# Substitutions in a nanobody against an ACT domain-containing protein

The surface covered by this nanobody was a stretch of β-strands and adjoining loops on an ACT domain-containing protein from Sphingobacteriales bacterium 44-61. Hydrophobic side chains lay there among histidines and charged residues. All structures and binding effects here were model predictions, and experiments might show something different.

Target sequence: MKDLTAEVIKKSCAFVLQISDPGDTLRRLAMFFQDRHIIIDNLSMHRFRSGEAMLIIHCQVEKDRVGRTVQLLEELGGIIELEMLK

Starting nanobody: QVQLQESGGGLVQAGGSLRLSCAASGITADVKLMAWYRQTPGKQRERIAIIIIGGPEYYVDSVKGRFTISRDDAKNTMYLQMNSLIPEDTAVYYCNLLAVEGGLADRFWGRGTQVTVSS

The two are predicted to dock like this:
């Protein structure tokens, strides 16, 4: 019997972001997630009249890395506000 | 054009319950999310519950297990059921929604309803 225990435990994360320069910021976010091998399950983006956008991302993040991932996202250029929903 | 009307606030004793309603009118746009916020004087408005249309509900830790957000699509109304109230829940409660029209998002706020929890 193959051991299917989740040695790497992942947590479902939902991020709500307010972003500036949506095209560039979306590119930076895609690279950020790719570099960390975080698969995006769902993404939606809605631009405001101001030219900013709201972005909602659902993904799976290794449990031990959630805190660090949030810290790094907060530092990424173009992110005005970030909120992780639990 | 979109207008939000909160109701159901008031004075309640600690341990009691209230149900807040937020009726939305003038919706000609695609609603993407709805939320409840609260604010005490001199502090920033705090989002306490959110429902993503087509998705799950989320709560901040301070209300999780005590408050339940829900909606009735037929009535364009969102609710906040508040149980096991404590004096720290005293605040003005606002409903908020995000809607998209023509590819552009807008946020709408209600006027707020006062909830006062006496010890």
């Amino acid at each position: 019997m193959k051991d299917l225990t989740a040695e790497v435990i992942k947590k479902s994360c939902a991020f709500v972001l307010q972003i500036s320069d949506p095209g560039d910021t979306l590119r930076r976010l895609a690279m950020f997630f790719q570099d960390r091998h975080i698969i995006i399950d769902n993404l939606s983006m809605h631009r405001f009249r101001s030219g900013e956008a709201m972005l909602i991302i659902h993904c799976q993040v290794e449990k031990d890395r959630v805190g660090r991932t949030v810290q790094l996202l907060e530092e990424l250029g173009g992110i005005i506000e970030l909120e992780m929903l639990k | 054009q979109v207008q939000l009307q909160e109701s159901g606030g008031g004075l309640v004793q600690a341990g009691g319950s209230l149900r807040l309603s937020c009726a939305a009118s003038g919706i000609t746009a695609d609603v993407k999310l709805m939320a409840w916020y609260r604010q005490t004087p001199g502090k920033q408005r705090e989002r306490i519950a959110i429902i993503i249309i087509g998705g799950p509900e989320y709560y901040v830790d301070s209300v999780k297990g005590r408050f339940t957000i829900s909606r009735d699509d037929a009535k364009n109304t969102m609710y906040l059921q508040m149980n096991s109230l404590i004096p720290e829940d005293t605040a003005v409660y606002y409903c908020n929604l995000l809607a998209v029209e023509g590819g552009l998002a807008d946020r709408f706020w209600g006027r707020g309803t006062q909830v006062t929890v006496s010890s």

Residues were numbered sequentially along each chain, not by an antibody scheme, and belong to the nanobody unless marked as the target's. Each round altered the baseline, meaning the best design so far.

## Round 1: Ile50→Thr + Gly103→Lys

Ile50 in CDR2 rested on target Leu85, while Gly103 in CDR3 grazed target Arg47. Predicted binding for this variant was about level with the baseline, which stayed. Thr50 still met Leu85 on the target, Lys103 found no steady partner, and Tyr58 lost its hydrogen bond to target His58.

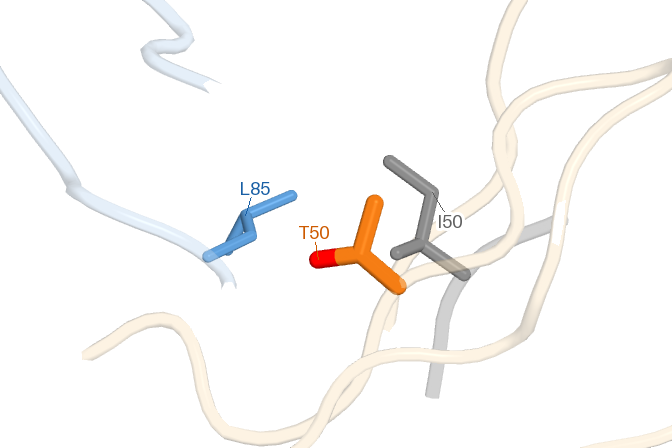
Ile50→Thr beside target Leu85, with the old side chain gray, the new one orange and target residues blue. The close-ups each come from a single predicted structure, whose polar contacts are dashed; the text goes by what most predictions agree on, which may be fewer bonds.

## Round 2: Leu104→Glu

Leu104 in CDR3 lay against target Arg47 and Arg49. The substitution loosened the modelled grip and was dropped. No reliable pose emerged. Glutamate might seem a natural partner for arginines, but leucine had probably been using their nonpolar stems.

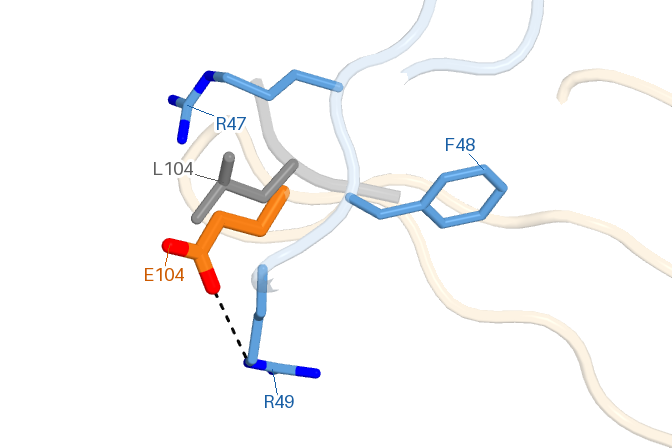
Leu104→Glu with target Arg47, Phe48 and Arg49.

## Round 3: Asp106→Glu

Asp106 in CDR3 formed a salt bridge with target Arg49. Lengthening it seemed inconsequential for predicted binding, and the baseline stood. Glu106 lost the bridge and only brushed target Phe48, suggesting that this charge pair contributed little.

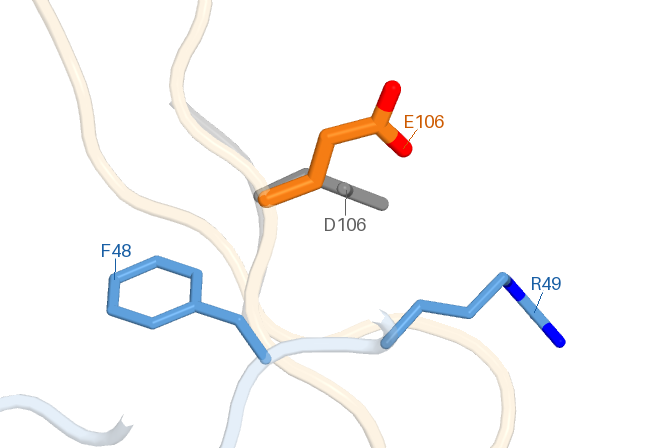
Asp106→Glu with target Phe48 and Arg49.

## Round 4: Leu33→Glu + Asp106→Val

Leu33 in CDR1 touched target Met54, and Asp106 paired with target Arg49. The result was a loss in predicted binding, so neither substitution was kept. The variant could not be placed confidently. A charge beside methionine may have been costly, though the two effects were not separated.

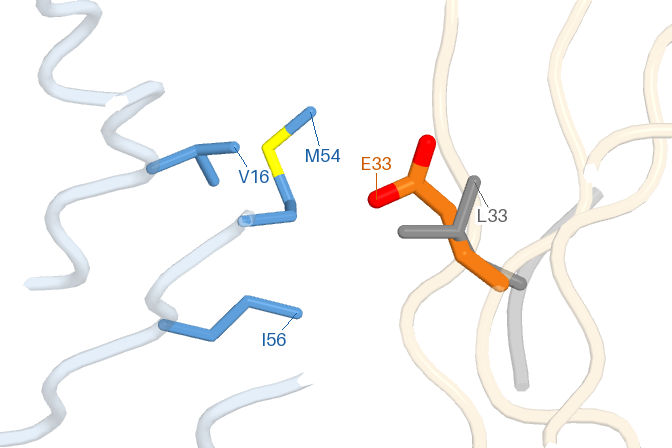
Leu33→Glu with target Val16, Met54 and Ile56.

## Round 5: Ala105→Gln

Ala105 in CDR3 nestled against target His46 and Phe48, its backbone hydrogen-bonded to that of target Arg47. Glutamine weakened the computed hold and was discarded. The pose became uncertain, perhaps because such closely paired backbones needed alanine's particular fit.

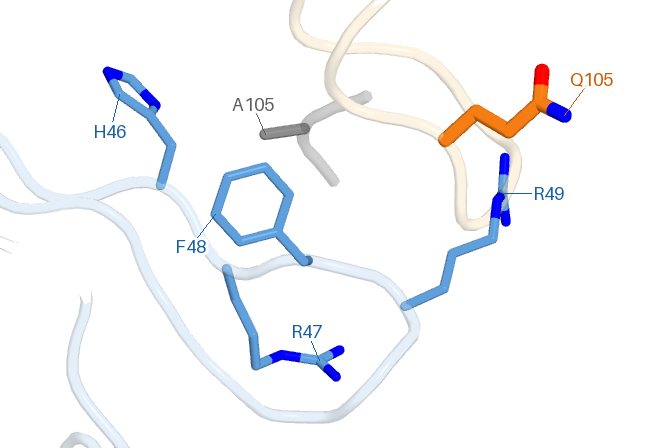
Ala105→Gln laid onto the earlier design's pose, with target His46, Arg47, Phe48 and Arg49.

## Round 6: Ile52→Phe + Asp106→Asn

Ile52 in CDR2 skimmed target Ile56 and His58, while Asp106 bridged to target Arg49. Together the substitutions appeared neutral for predicted binding and were not adopted. Phe52 packed against both neighbors, and Asn106 had no lasting contact. Tyr58 gained packing on target His58, and hydrogen bonds involving backbone linked Arg47 to target Glu83 and Tyr59 to target Lys86. The added contacts brought no net benefit.

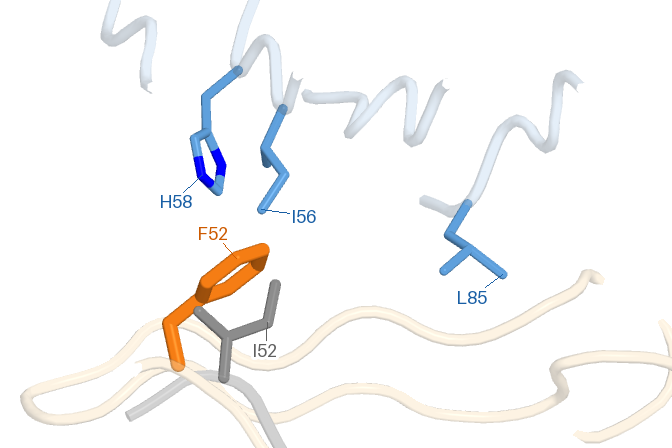
Ile52→Phe with target Ile56, His58 and Leu85.

## Round 7: Ala105→Tyr

Ala105 sat against target His46 and Phe48. With tyrosine there, predicted binding fell below the baseline, and alanine stayed. No dependable pose was found. Despite the aromatic neighbors, the site probably lacked room for another ring.

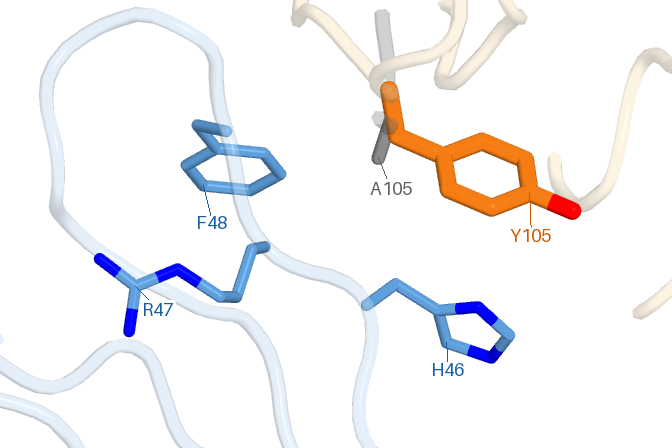
Ala105→Tyr with target His46, Arg47 and Phe48.

## Round 8: Gly103→Tyr + Leu104→Glu

Gly103 lightly touched target Arg47, and Leu104 leaned on target Arg47 and Arg49. The pair slackened the predicted grip and was set aside. The binding pose was unresolved. Glu104 had done the same alone, so tyrosine evidently did not rescue it.

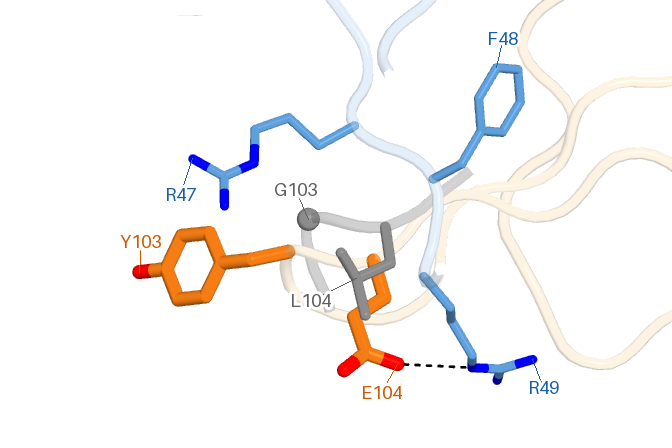
Gly103→Tyr + Leu104→Glu with target Arg47, Phe48 and Arg49.

## Round 9: Gly55→Phe

Gly55 in CDR2 had no steady contact with the target. Phenylalanine appeared favorable to predicted binding and entered the baseline. Its ring lay on target Asn42 and His58, probably covering surface that glycine could not reach. Flat polar groups can make good packing partners for an aromatic ring.

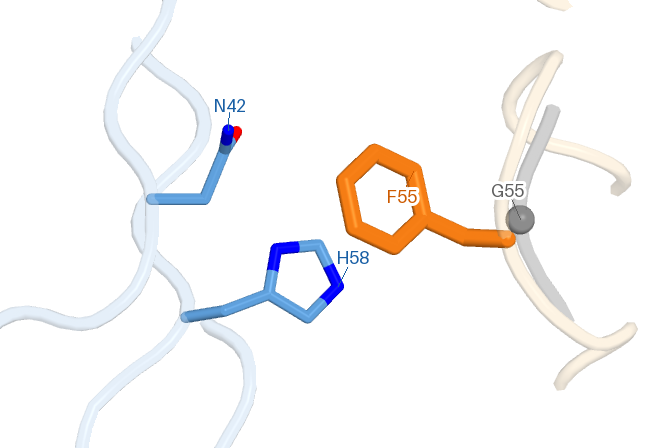
Gly55→Phe with target Asn42 and His58.

## Round 10: Ala105→Gly

Ala105 faced target His46 and Phe48 beside its backbone hydrogen bond. The glycine variant showed a large loss in predicted binding and was rejected. It had no trustworthy pose. Since larger residues had also lost ground, alanine's methyl group probably supplied packing and backbone restraint without crowding.

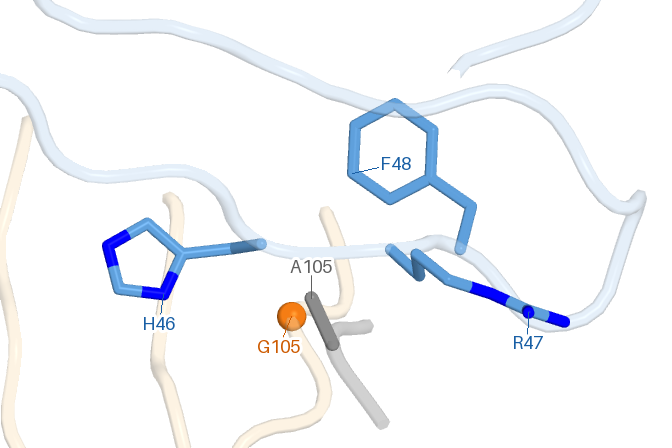
Ala105→Gly with target His46, Arg47 and Phe48.

## Round 11: Leu104→Phe

Leu104 contacted target Arg47 and Arg49. Phenylalanine tightened the modelled grip and was carried forward. The ring packed on target Phe48 and Arg49. An aromatic face can meet both another ring and arginine's flat charged group, which may explain why it outdid leucine and glutamate.

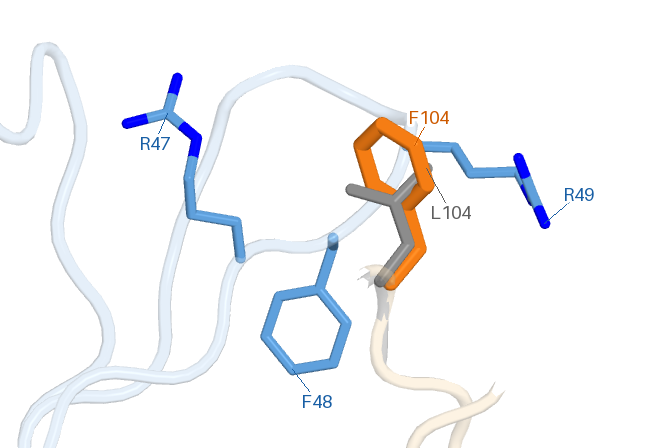
Leu104→Phe with target Arg47, Phe48 and Arg49.

## Round 12: Lys32→Ile + Leu33→Trp

In CDR1, Lys32 rested on target His46, and Leu33 by now only grazed target Met54. The pair seemed to favor binding in the model and joined the baseline. Ile32 kept the histidine contact, Trp33 spread across target Val16, Met54 and Ile56, and Phe104 reached target Arg47. Fuller coverage of that hydrophobic patch was a plausible cause, although neither substitution was tested alone.

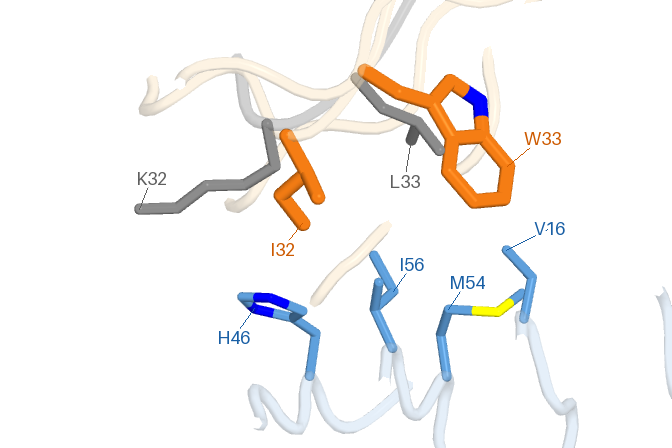
Lys32→Ile + Leu33→Trp with target Val16, His46, Met54 and Ile56.

## Round 13: Leu98→Asn + Arg107→His

In CDR3, Leu98 packed on target Phe48 and Met54, while Arg107 hydrogen-bonded to target Gln18 and touched target Phe48. Predicted binding dropped far below the baseline, which was retained. Asn98 kept only the methionine contact, His107 had no stable partner, and Trp33 left target Ile56. Ile32 reached target Met54 and Ile52 reached target Leu85, but these gains probably could not repay the uncovering of target Phe48.

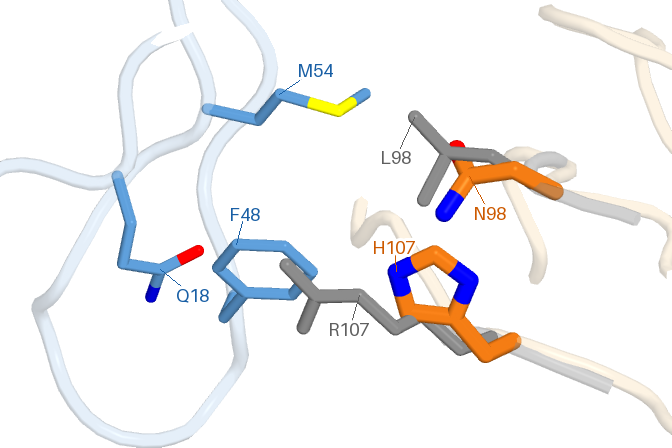
Leu98→Asn + Arg107→His with target Gln18, Phe48 and Met54.

## Round 14: Ile52→Val

Ile52 now packed on target Ile56. Shortening it loosened the predicted hold, so isoleucine remained. Val52 kept that contact and Phe55 joined it, but Trp33 lost it. Tyr58 also lost its packing on target Ala14 and its hydrogen bond to target His58. The smaller side chain may have let its neighbors shift.

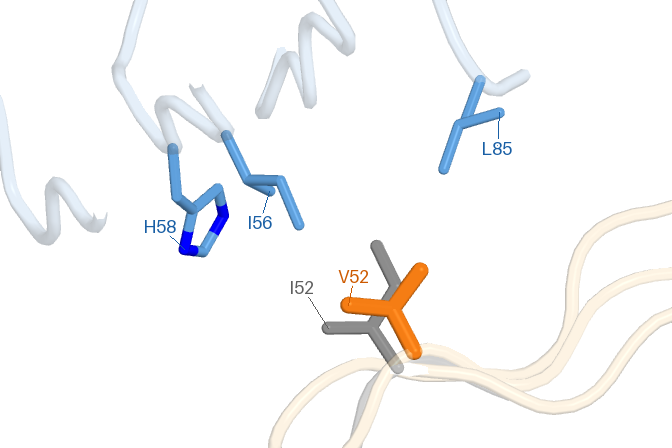
Ile52→Val with target Ile56, His58 and Leu85.

## Round 15: Pro56→Gly + Arg107→Leu

Pro56 in CDR2 made no steady contact, whereas Arg107 engaged target Gln18 and Phe48. The combination appeared favorable to predicted binding and became the baseline. Gly56 remained unengaged, Leu107 kept the phenylalanine contact without the hydrogen bond, and Ile52 gained target Leu85. Nonpolar packing at 107, a freer CDR2 backbone, or both could have been responsible.

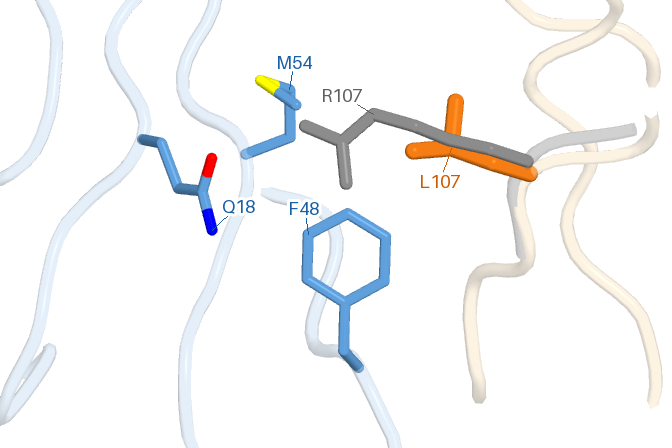
Arg107→Leu with target Gln18, Phe48 and Met54.

## Round 16: Ile32→Thr + Ile50→Val

Ile32 lay on target His46 and Ile50 on target Leu85. The result was weaker computed binding, leaving the baseline unchanged. Thr32 kept its contact, but Val50 and Ile52 both lost target Leu85. Trp33 lost target Ile56, and Tyr58 lost its hydrogen bond. Gly54 gained a backbone hydrogen bond to target Asn42 and Phe55 reached target Leu43 and Ser44, suggesting that CDR2 had shifted at the expense of more useful packing.

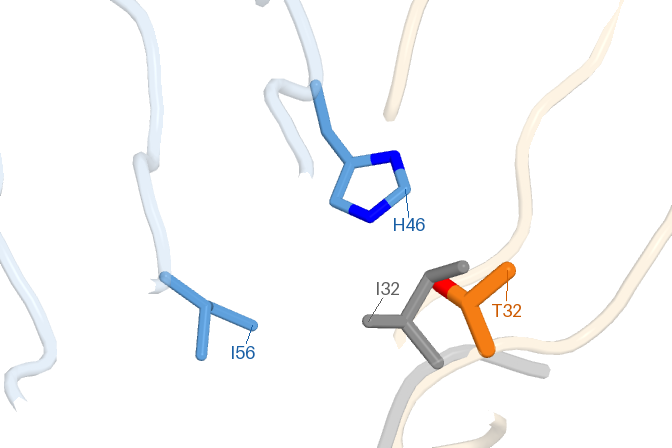
Ile32→Thr with target His46 and Ile56.

## Round 17: Tyr58→His

Tyr58 in CDR2 packed on target Ala14, Leu85 and Lys86 and hydrogen-bonded to target His58. Histidine weakened the modelled grip and was not kept. It still touched target Leu85 and hydrogen-bonded to the backbone of target Lys86, but the smaller ring apparently could not span tyrosine's whole site.

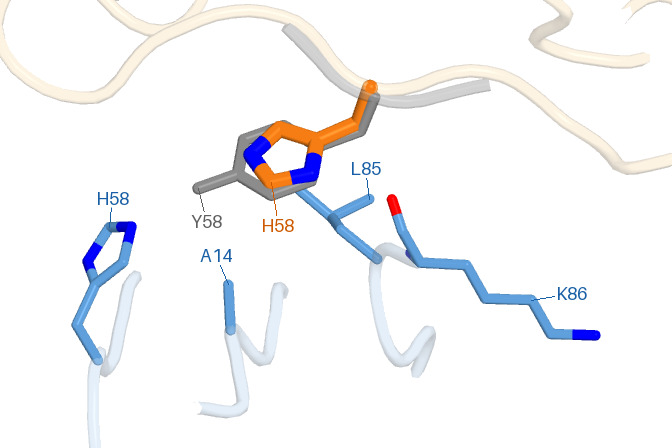
Tyr58→His with target Ala14, His58, Leu85 and Lys86.

## Round 18: Tyr58→Lys

Tyr58 again offered its broad packing and its hydrogen bond to target His58. Lysine seemed strongly unfavorable to predicted binding, and tyrosine stayed. Lys58 touched only target Leu85 and Lys86. Framework Arg47 gained packing on target Val16 and Glu83, but Ile52, Val100 and Phe104 all lost contacts. Removing the ring and placing a positive charge beside a target lysine probably unsettled the wider interface.

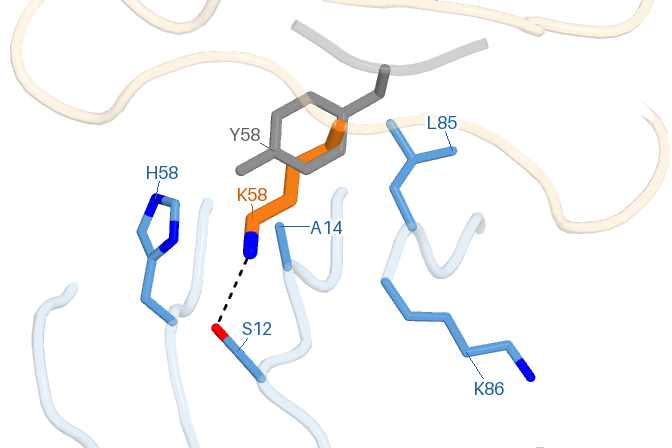
Tyr58→Lys with target Ser12, Ala14, His58, Leu85 and Lys86.

## The resulting design

The best design came from round 15 and carried Lys32→Ile + Leu33→Trp + Gly55→Phe + Pro56→Gly + Leu104→Phe + Arg107→Leu. Its interface was modelled with confidence, and its predicted binding was far better than the starting nanobody's.

Final nanobody: QVQLQESGGGLVQAGGSLRLSCAASGITADVIWMAWYRQTPGKQRERIAIIIIGFGEYYVDSVKGRFTISRDDAKNTMYLQMNSLIPEDTAVYYCNLLAVEGGFADLFWGRGTQVTVSS

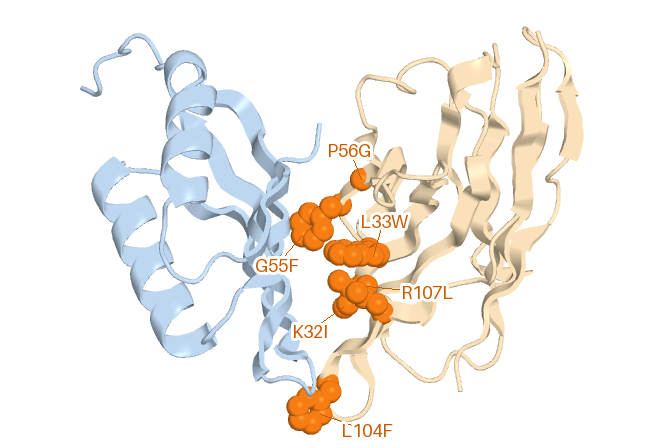
The whole final complex, with the target pale blue, the nanobody pale orange and side chains that differ from the start as orange spheres.

## What the predictions favored for this target

The predictions favored aromatic and nonpolar coverage of the target's strands. In CDR3, that meant Leu98, Phe104 and Leu107 around target Phe48, with alanine at 105 where the backbones paired. Ile32 and Val100 covered target His46, and Trp33 covered target Val16, Met54 and Ile56. In CDR2, they favored Phe55 on target Asn42 and His58, isoleucines at 50 and 52 near target Leu85, and tyrosine at 58 for both packing and hydrogen bonding. Support for the choices at 32, 33, 50, 56, 98 and 107 came only from paired substitutions.

Framework salt bridges joined Arg47 to target Glu83 and Asp61 to target Lys86, though neither was tested, while the bridge from Asp106 seemed dispensable. The predictions argued against glutamate at 104, a larger or smaller residue at 105, valine at 52, and histidine or lysine at 58. Less directly, they discouraged charged or polar residues at the hydrophobic contacts of 33 and 98.